Side-chain substitutions in a minibinder against a HicB-like antitoxin

The starting design was a helical minibinder of 91 residues, set against a bacterial protein containing a HicB-like antitoxin domain. Every structure and binding outcome described here was predicted by computation, and none was measured.

Target sequence: MLAPDTLSRPEAQVQYHFSAIVGHDAHGYWAKCPELQGCYTQGRTYEEALANLREAVGLHVEDRLALGEDIPQVEAISLITVEVAQ

Starting binder sequence: SKEEVEELMKEIYYQLTDEKARKKLVEEFKDFVSRPEVSPLSRDDKSDLVLQKLGLPPVDQGHKYKGYDALFRPARKFVAEVEKEIEKDKQ

Computed backbone of the complex, before any changes:
Amino acid sequence: MLAPDTLSRPEAQVQYHFSAIVGHDAHGYWAKCPELQGCYTQGRTYEEALANLREAVGLHVEDRLALGEDIPQVEAISLITVEVAQ
Amino acid sequence: SKEEVEELMKEIYYQLTDEKARKKLVEEFKDFVSRPEVSPLSRDDKSDLVLQKLGLPPVDQGHKYKGYDALFRPARKFVAEVEKEIEKDKQ
């Protein structure tokens, strides 16, 4: 039996999964969550930008739940190349 | 400039979060949100347009500005309140 830890928890927790895109420019790192419009953060390092994004995502989710909105979720993410002919 | 946009963002944050200022802004935005081209849009799209009307660049430019994440959340809540007040006026 591989699920004893879930039996020891006082209440069930819902986990959400989101994508993160991290970029870098002359002013440092930025991160965004494409599933949550306007969810952008910045940091001096890659790790700081991601930590800030994780916090911002949490707040976006809290707000949406308080407003009674559905939470966008990804089931799968793929990177593909699309060729366009002129 | 980037610095000018970021200073404007601080003022907008105050207007969206201060109870007195926000109530005033809600009344001012009821007509805008009620326009036929705005009313059917998603809350995200309405929030983007509201911030643009307040002088900010479009949301897809938001990664360029420090603190943008902290602004869009209040904007969404603001739009939800405007939508609620519009609905009250219909009743």
């Amino acid at each position: 039996m591989l699920a004893p830890d879930t039996l020891s928890r006082p209440e069930a927790q819902v986990q959400y999964h989101f994508s993160a895109i991290v970029g870098h420019d002359a002013h440092g790192y930025w991160a965004k969550c494409p599933e949550l419009q306007g969810c952008y953060t910045q940091g001096r390092t890659y790790e700081e930008a991601l930590a800030n994004l994780r916090e911002a995502v949490g707040l976006h989710v809290e707000d949406r739940l308080a407003l009674g909105e559905d939470i966008p979720q990804v089931e799968a993410i793929s990177l593909i190349t699309v060729e366009v002919a002129q | 400039s980037k610095e000018e946009v970021e200073e404007l963002m601080k003022e907008i944050y105050y207007q969206l979060t201060d109870e007195k200022a926000r109530k005033k802004l809600v009344e001012e935005f009821k007509d805008f949100v009620s326009r036929p081209e705005v009313s059917p849009l998603s809350r995200d799209d309405k929030s983007d347009l509201v911030l643009q009307k307040l002088g900010l660049p479009p949301v897809d430019q938001g990664h360029k500005y420090k603190g943008y994440d902290a602004l869009f959340r209040p904007a969404r809540k603001f739009v939800a309140e405007v939508e609620k007040e519009i609905e009250k006026d219909k009743q």

The binder's fifth helix supplied much of the interface. Its Tyr68, Asp69 and Phe72 lay against the target's loop and strand from Gln37 to Tyr40, while its Arg73, Arg76, Lys77 and Ala80 followed the target helix bearing Leu59, His60, Asp63, Arg64 and Leu67. From the third helix, Arg43 and Asp44 formed salt bridges with target Glu69 and Arg64, respectively. From the fourth, Val59 and His63 made backbone hydrogen bonds to target Tyr40 and Gln42.

Each variant was made from the baseline, meaning the best design up to that point, and compared with it. All substitutions were in the binder.

1. Phe72 to Leu and Arg76 to Val were made together in the fifth helix. Phe72 had rested on target Gln37 and Gly38, and Arg76 had paired with target Glu69 while lying against the like-charged Arg64. Predicted affinity decreased sharply, and the binder could not be placed reliably. Lost aromatic packing, a lost salt bridge or both may have been responsible.

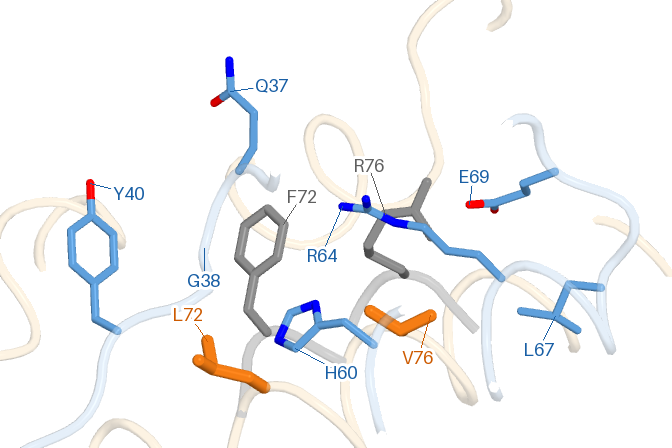
Phe72 to Leu and Arg76 to Val near target Gln37, Gly38, Arg64 and Glu69, with old side chains in gray, new ones in orange and target residues in blue. Dashes in these pictures mark polar contacts in a single prediction; some don't hold up in repeat predictions, and the text doesn't count them.

2. Tyr68 to His changed a fifth-helix ring that lay on target Gly38 and Tyr40. The substitution was predicted to be tolerated but was not kept. The histidine hydrogen-bonded to Tyr40, perhaps making up for the packing it gave away.

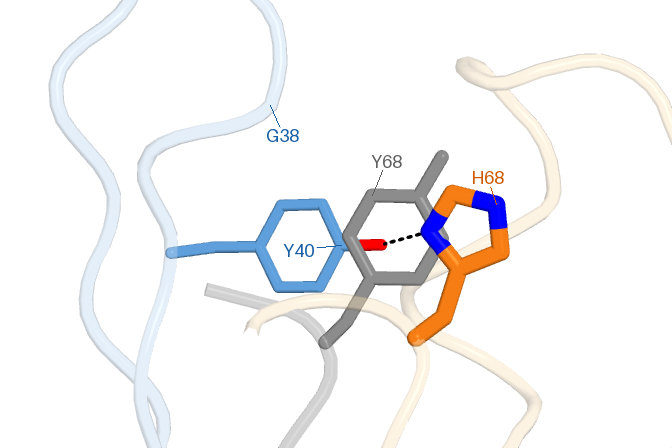
Tyr68 to His beside target Gly38 and Tyr40.

3. Lys66 to Ala was combined with Arg73 to Tyr. Lys66, in a loop, had only grazed target Gln42, whereas Arg73 had lain across target Leu59 and His60 and formed a salt bridge with Asp63. The pair was predicted to be severely damaging, and no dependable binding arrangement emerged. The arginine's fuller contacts made its loss the likelier cause.

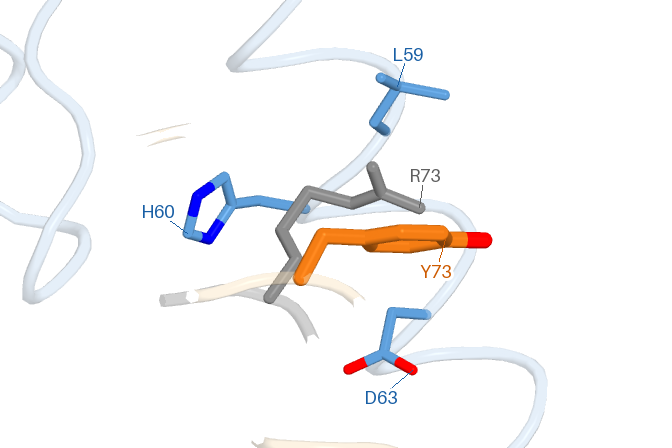
Arg73 to Tyr with target Leu59, His60 and Asp63.

4. Arg43 to Tyr replaced the third-helix partner of target Glu69, and Tyr65 to Thr changed a loop residue that brushed target Gln42. Predicted affinity fell steeply. The binder's position became uncertain, so the missing charge pair was only a plausible explanation.

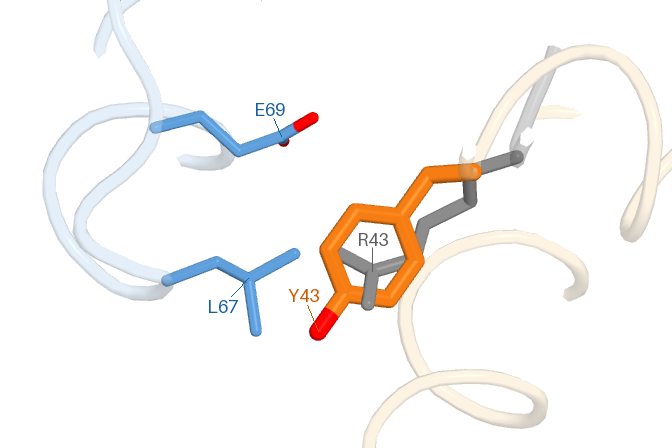
Arg43 to Tyr near target Leu67 and Glu69.

5. Arg73 to His and Arg76 to Tyr put rings in place of the arginines that paired with target Asp63 and Glu69. Together they were predicted to diminish binding greatly, leaving no well-defined complex. Neither ring offers arginine's flexible reach and steady positive charge, which probably suited these acidic partners.

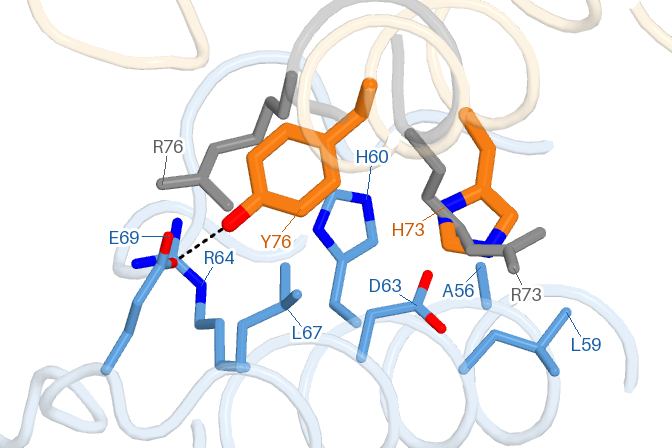
Arg73 to His and Arg76 to Tyr facing target His60, Asp63, Arg64 and Glu69.

6. Arg43 to Leu and Asp45 to Arg both lay in the third helix, where Arg43 had bridged to target Glu69 and Asp45 had skimmed target Gln37. Predicted affinity decreased. Leu43 made only faint contact with target Leu67 and Glu69, and Arg45 stayed at the fringe of Gln37. A positive charge two positions along apparently could not replace the salt bridge.

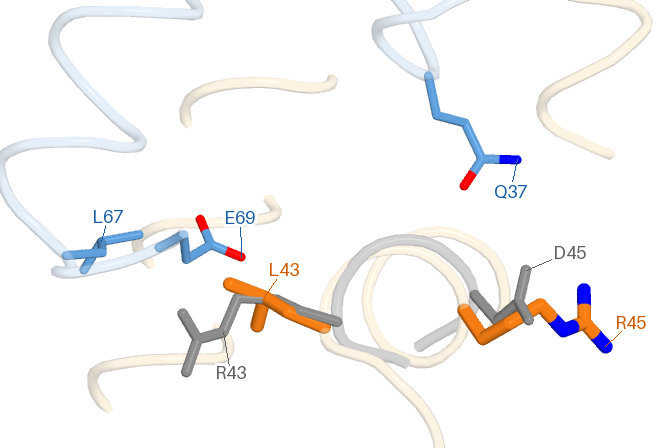
Arg43 to Leu and Asp45 to Arg with target Gln37, Leu67 and Glu69.

7. Asp60 to Asn neutralized a fourth-helix residue in glancing contact with target Tyr40. Predicted affinity was essentially unchanged, and the baseline stood. The asparagine was equally peripheral, suggesting that charge mattered little here, although binder Arg43 now also leaned on target Glu69.

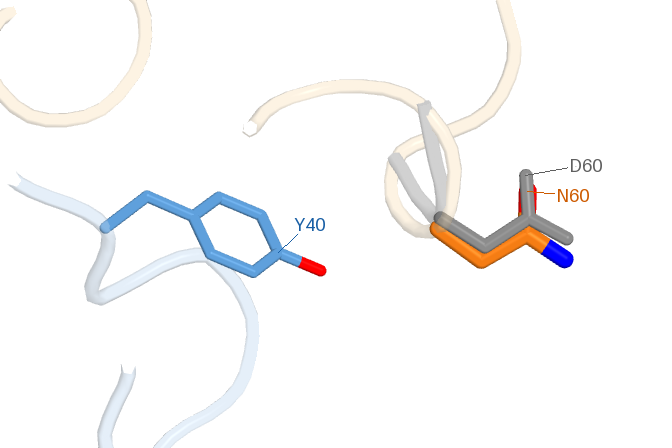
Asp60 to Asn beside target Tyr40.

8. Val59 to Ala shortened a fourth-helix residue that pressed on target Gln37 and made a backbone hydrogen bond to Tyr40. It was predicted to be tolerated, without being adopted. Ala59 scarcely reached Gln37, and binder His63 and Tyr68 lost contacts with the target strand. New packing of binder Asp69 on target Gly38 and binder Arg43 on target Glu69 may have compensated.

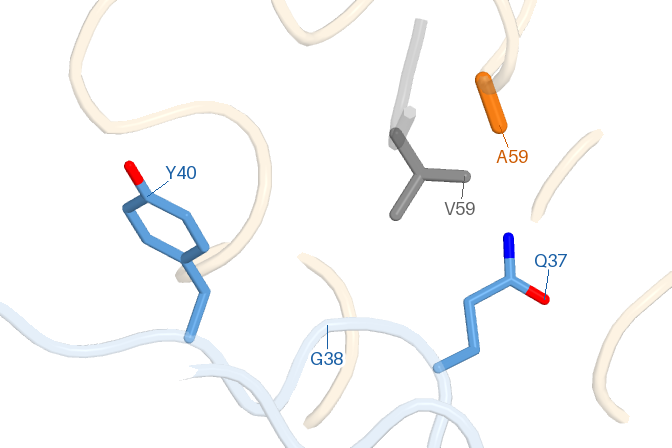
Val59 to Ala with target Gln37, Gly38 and Tyr40.

9. Lys2 to Arg altered a first-helix residue that just reached His27 in a target loop. Predicted affinity held level, so the starting design remained the baseline. Arg2 lay against His27 and hydrogen-bonded to it, and binder Tyr65 gained a backbone hydrogen bond to target Gln42. These added contacts did not explain the flat outcome.

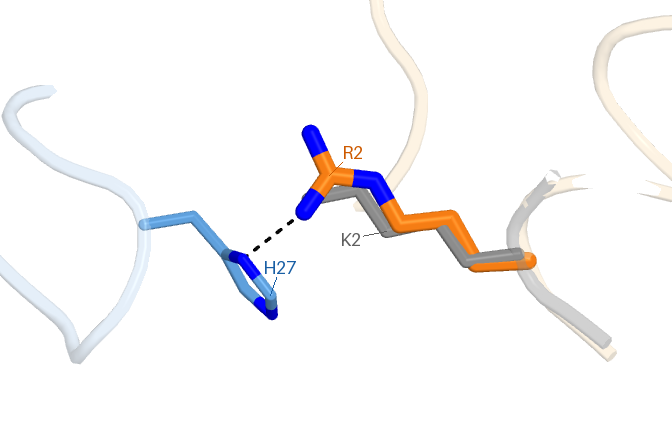
Lys2 to Arg next to target His27.

10. Phe72 to Tyr added a hydroxyl to the ring resting on target Gln37 and Gly38. Predicted affinity increased, and this variant became the baseline. Tyr72 preserved the packing and hydrogen-bonded to Gln37, which also gained a backbone hydrogen bond from binder Asp44. The hydroxyl probably helped by engaging a polar loop without sacrificing the ring's fit.

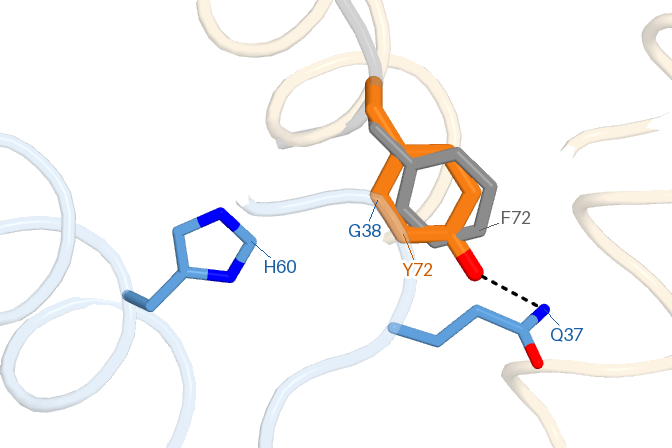
Phe72 to Tyr with target Gln37, Gly38 and His60.

11. Tyr72 to Gln exchanged that ring, with its hold on target Gln37 and Gly38, for a flexible amide. The change was predicted to be highly damaging. Gln72 retained only the Gly38 contact, and binder Asp44 and Val59 lost their backbone hydrogen bonds to the target, although binder Asp48 gained a hydrogen bond to Gln37. Polarity alone seemed insufficient, as might be expected where a flat ring covers the backbone exposed by a glycine.

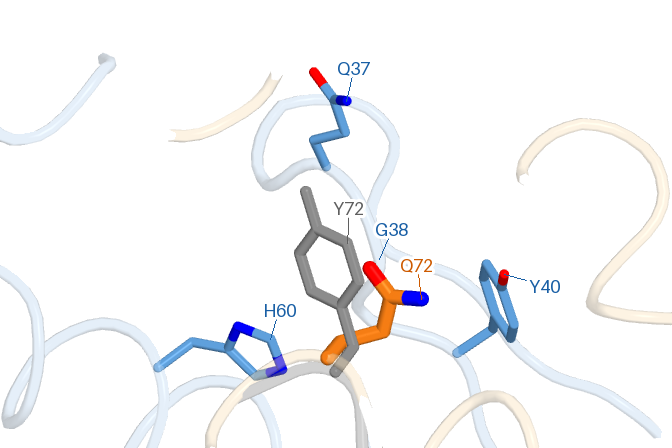
Tyr72 to Gln near target Gln37, Gly38 and Tyr40.

12. Arg43 to Lys and Arg73 to Asn changed the salt-bridge partners of target Glu69 and Asp63, respectively. A large decrease in predicted affinity followed, with no trustworthy placement of the binder. Asparagine gave up both length and charge, making it the stronger suspect, though the effects were not separated.

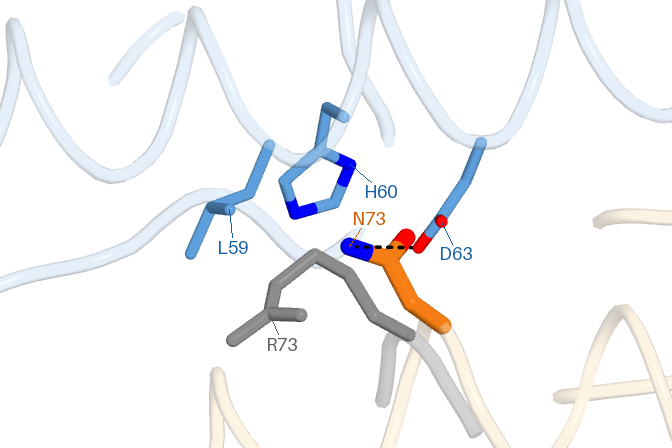
Arg73 to Asn with target Leu59, His60 and Asp63.

13. Arg73 to Lys, made alone, put a different positive side chain at the site touching target Leu59, His60 and Asp63. It was predicted to diminish binding drastically, and the complex could not be modelled with confidence. Charge was evidently not enough. Arginine's longer reach and flat guanidinium group may have let it pack and pair at the same time.

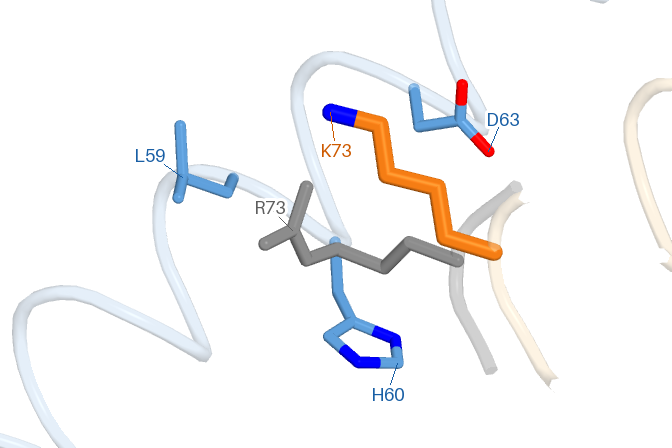
Arg73 to Lys with target Leu59, His60 and Asp63.

14. His63 to Trp was paired with Pro74 to Ala. His63 had sat on target Tyr40 with a backbone hydrogen bond to Gln42, while Pro74, in the fifth helix, had no lasting target contact. The variant was predicted to be advantageous, and both substitutions entered the baseline. Trp63 kept the old contacts and also reached target Trp30, while Ala74 stayed out of the interface. The gain could have come from broader packing, from relieving a helix of proline, or from both.

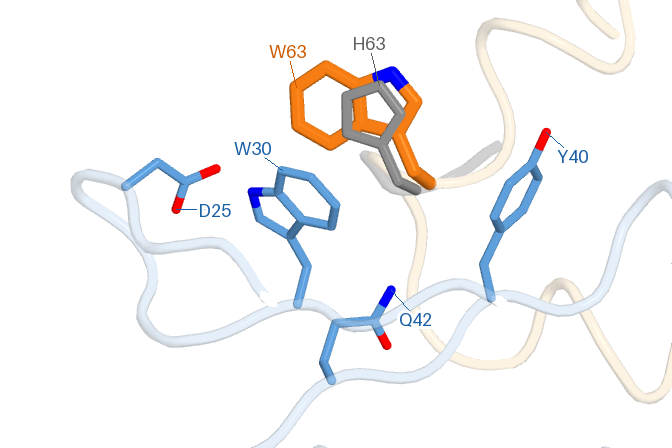
His63 to Trp among target Asp25, Trp30, Tyr40 and Gln42.

15. Arg73 to Val and Lys77 to His replaced the fifth-helix residues that formed salt bridges with target Asp63. Predicted affinity dropped markedly. Val73 still lay against target Leu59, His60 and Asp63, but His77 hardly met the target. Binder Arg76 picked up a salt bridge to Asp63, yet this and the valine's packing apparently could not stand in for the original pairing.

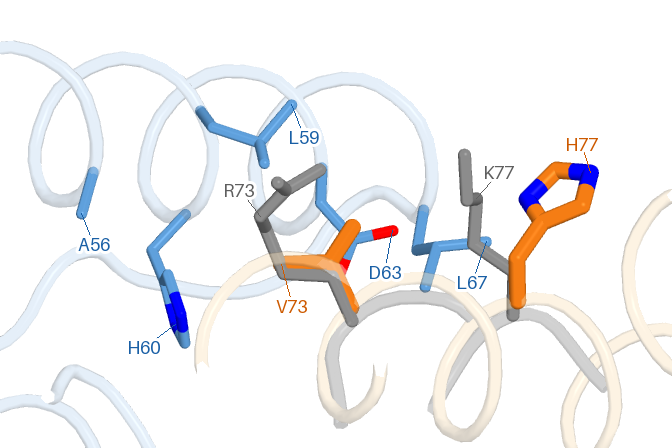
Arg73 to Val and Lys77 to His along target Leu59, His60, Asp63 and Leu67.

16. Asp69 to Ser shrank a fifth-helix residue that, in this baseline, only brushed target Gly38, Cys39, Tyr40, Ala56 and His60. The substitution was predicted to boost binding and was carried forward. Ser69 hydrogen-bonded to His60. A small neutral hydroxyl probably suited this confined spot better than a carboxylate, which is costly to shield from water without a good partner.

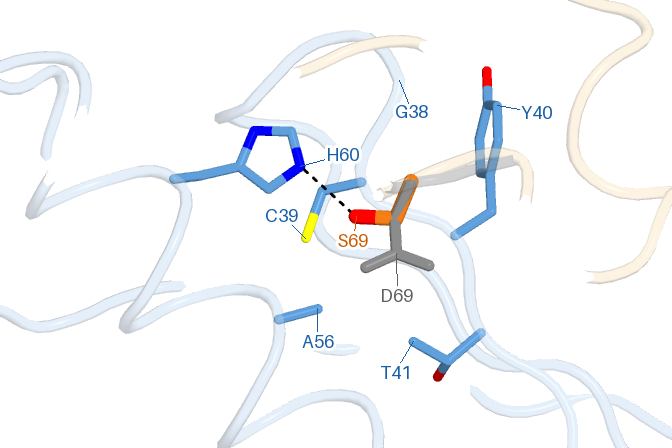
Asp69 to Ser among target Gly38, Cys39, Tyr40, Ala56 and His60.

17. Lys77 to Gly removed a fifth-helix side chain that lay against target Asp63 and formed a salt bridge with it. Predicted affinity stayed about the same, and the baseline kept its lysine. Gly77 made no persistent target contact, so this salt bridge appeared dispensable. That pointed to the loss of Arg73 as the likelier problem in variant 15.

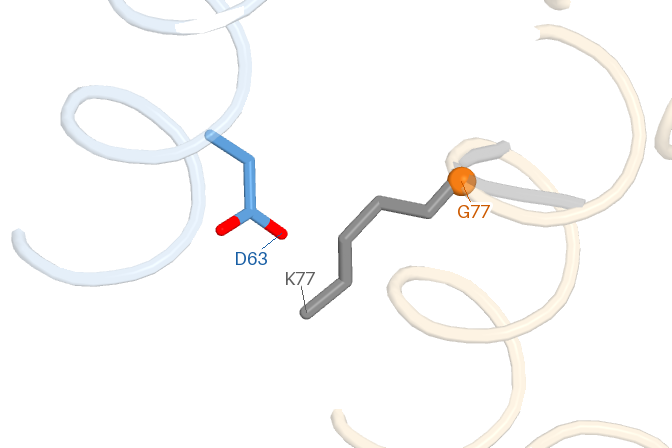
Lys77 to Gly opposite target Asp63.

18. Ser69 to Met put a long nonpolar side chain in place of the hydroxyl bonded to target His60. It was predicted to be strongly damaging. Met69 reached target Ala56 but lacked the hydrogen bond, while binder Val59 lost its hold on target Gln37 and Tyr40, and binder Tyr68 came off Gly38. The extra bulk may have pried the neighboring surfaces apart.

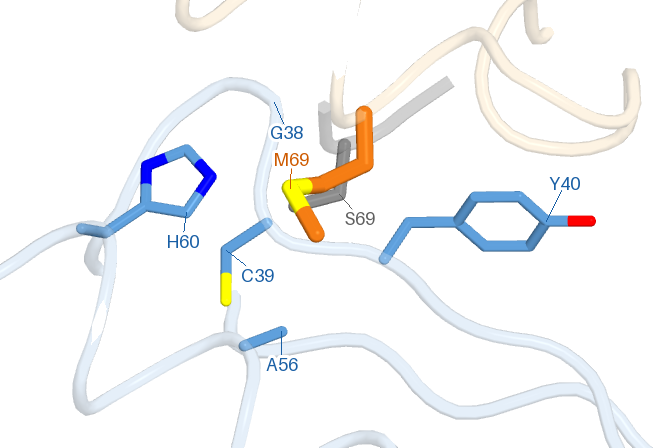
Ser69 to Met among target Gly38, Tyr40, Ala56 and His60.

19. Trp63 to Gln replaced the fourth-helix ring lying on target Trp30 and Tyr40. The substitution was predicted to be tolerated, and the baseline was unchanged. Gln63 preserved that packing and the backbone hydrogen bond to target Gln42, so an aromatic ring seemed unnecessary. Because it also reached Trp30, the source of the gain in variant 14 remained open.

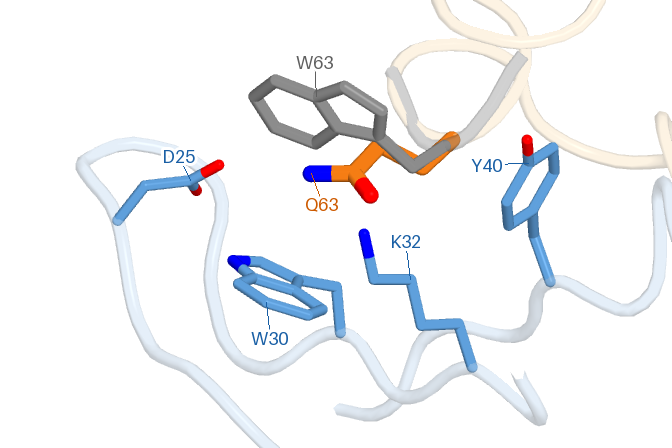
Trp63 to Gln with target Asp25, Trp30, Lys32 and Tyr40.

The best design was variant 16, which carried His63 to Trp, Asp69 to Ser, Phe72 to Tyr and Pro74 to Ala. Its predicted binding was far better than that of the starting design, and its interface was modelled with confidence.

Final binder sequence: SKEEVEELMKEIYYQLTDEKARKKLVEEFKDFVSRPEVSPLSRDDKSDLVLQKLGLPPVDQGWKYKGYSALYRAARKFVAEVEKEIEKDKQ

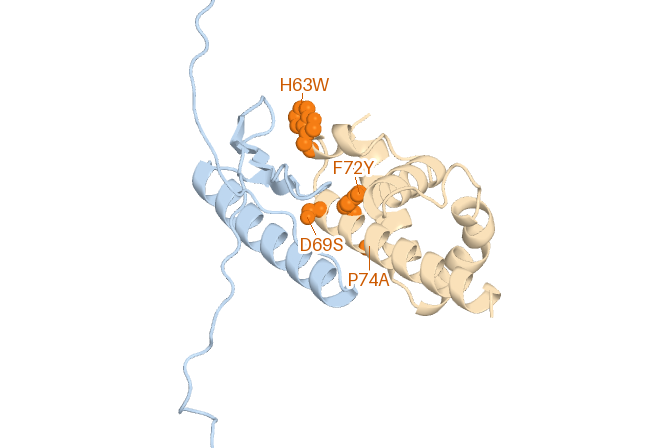
The whole final complex, with the target in pale blue, the binder in pale orange and the side chains that differ from the start as orange spheres.

Against this target, the predictions favored arginine at binder position 73, lying over target Leu59 and His60 and paired with Asp63. Every variant lacking it fared far worse, even with lysine in its place. They also favored keeping binder Arg43 and Arg76 near target Glu69, although these were changed only alongside other residues. Over the target's Gln37 and Gly38 loop, binder position 72 did best with an aromatic ring able to hydrogen-bond, as tyrosine can. Binder position 69 did best with a small, neutral serine bonded to target His60.

At binder position 63, either tryptophan or glutamine served to span target Trp30 and Tyr40, in designs that also had alanine in place of Pro74. Binder positions 2, 59, 60, 68 and 77 accepted the substitutions tried without benefit, so a contact gained or lost did not always change predicted affinity. The changes the predictions most clearly advised against were replacing Arg73, removing the ring at position 72 and crowding position 69 with a long nonpolar side chain.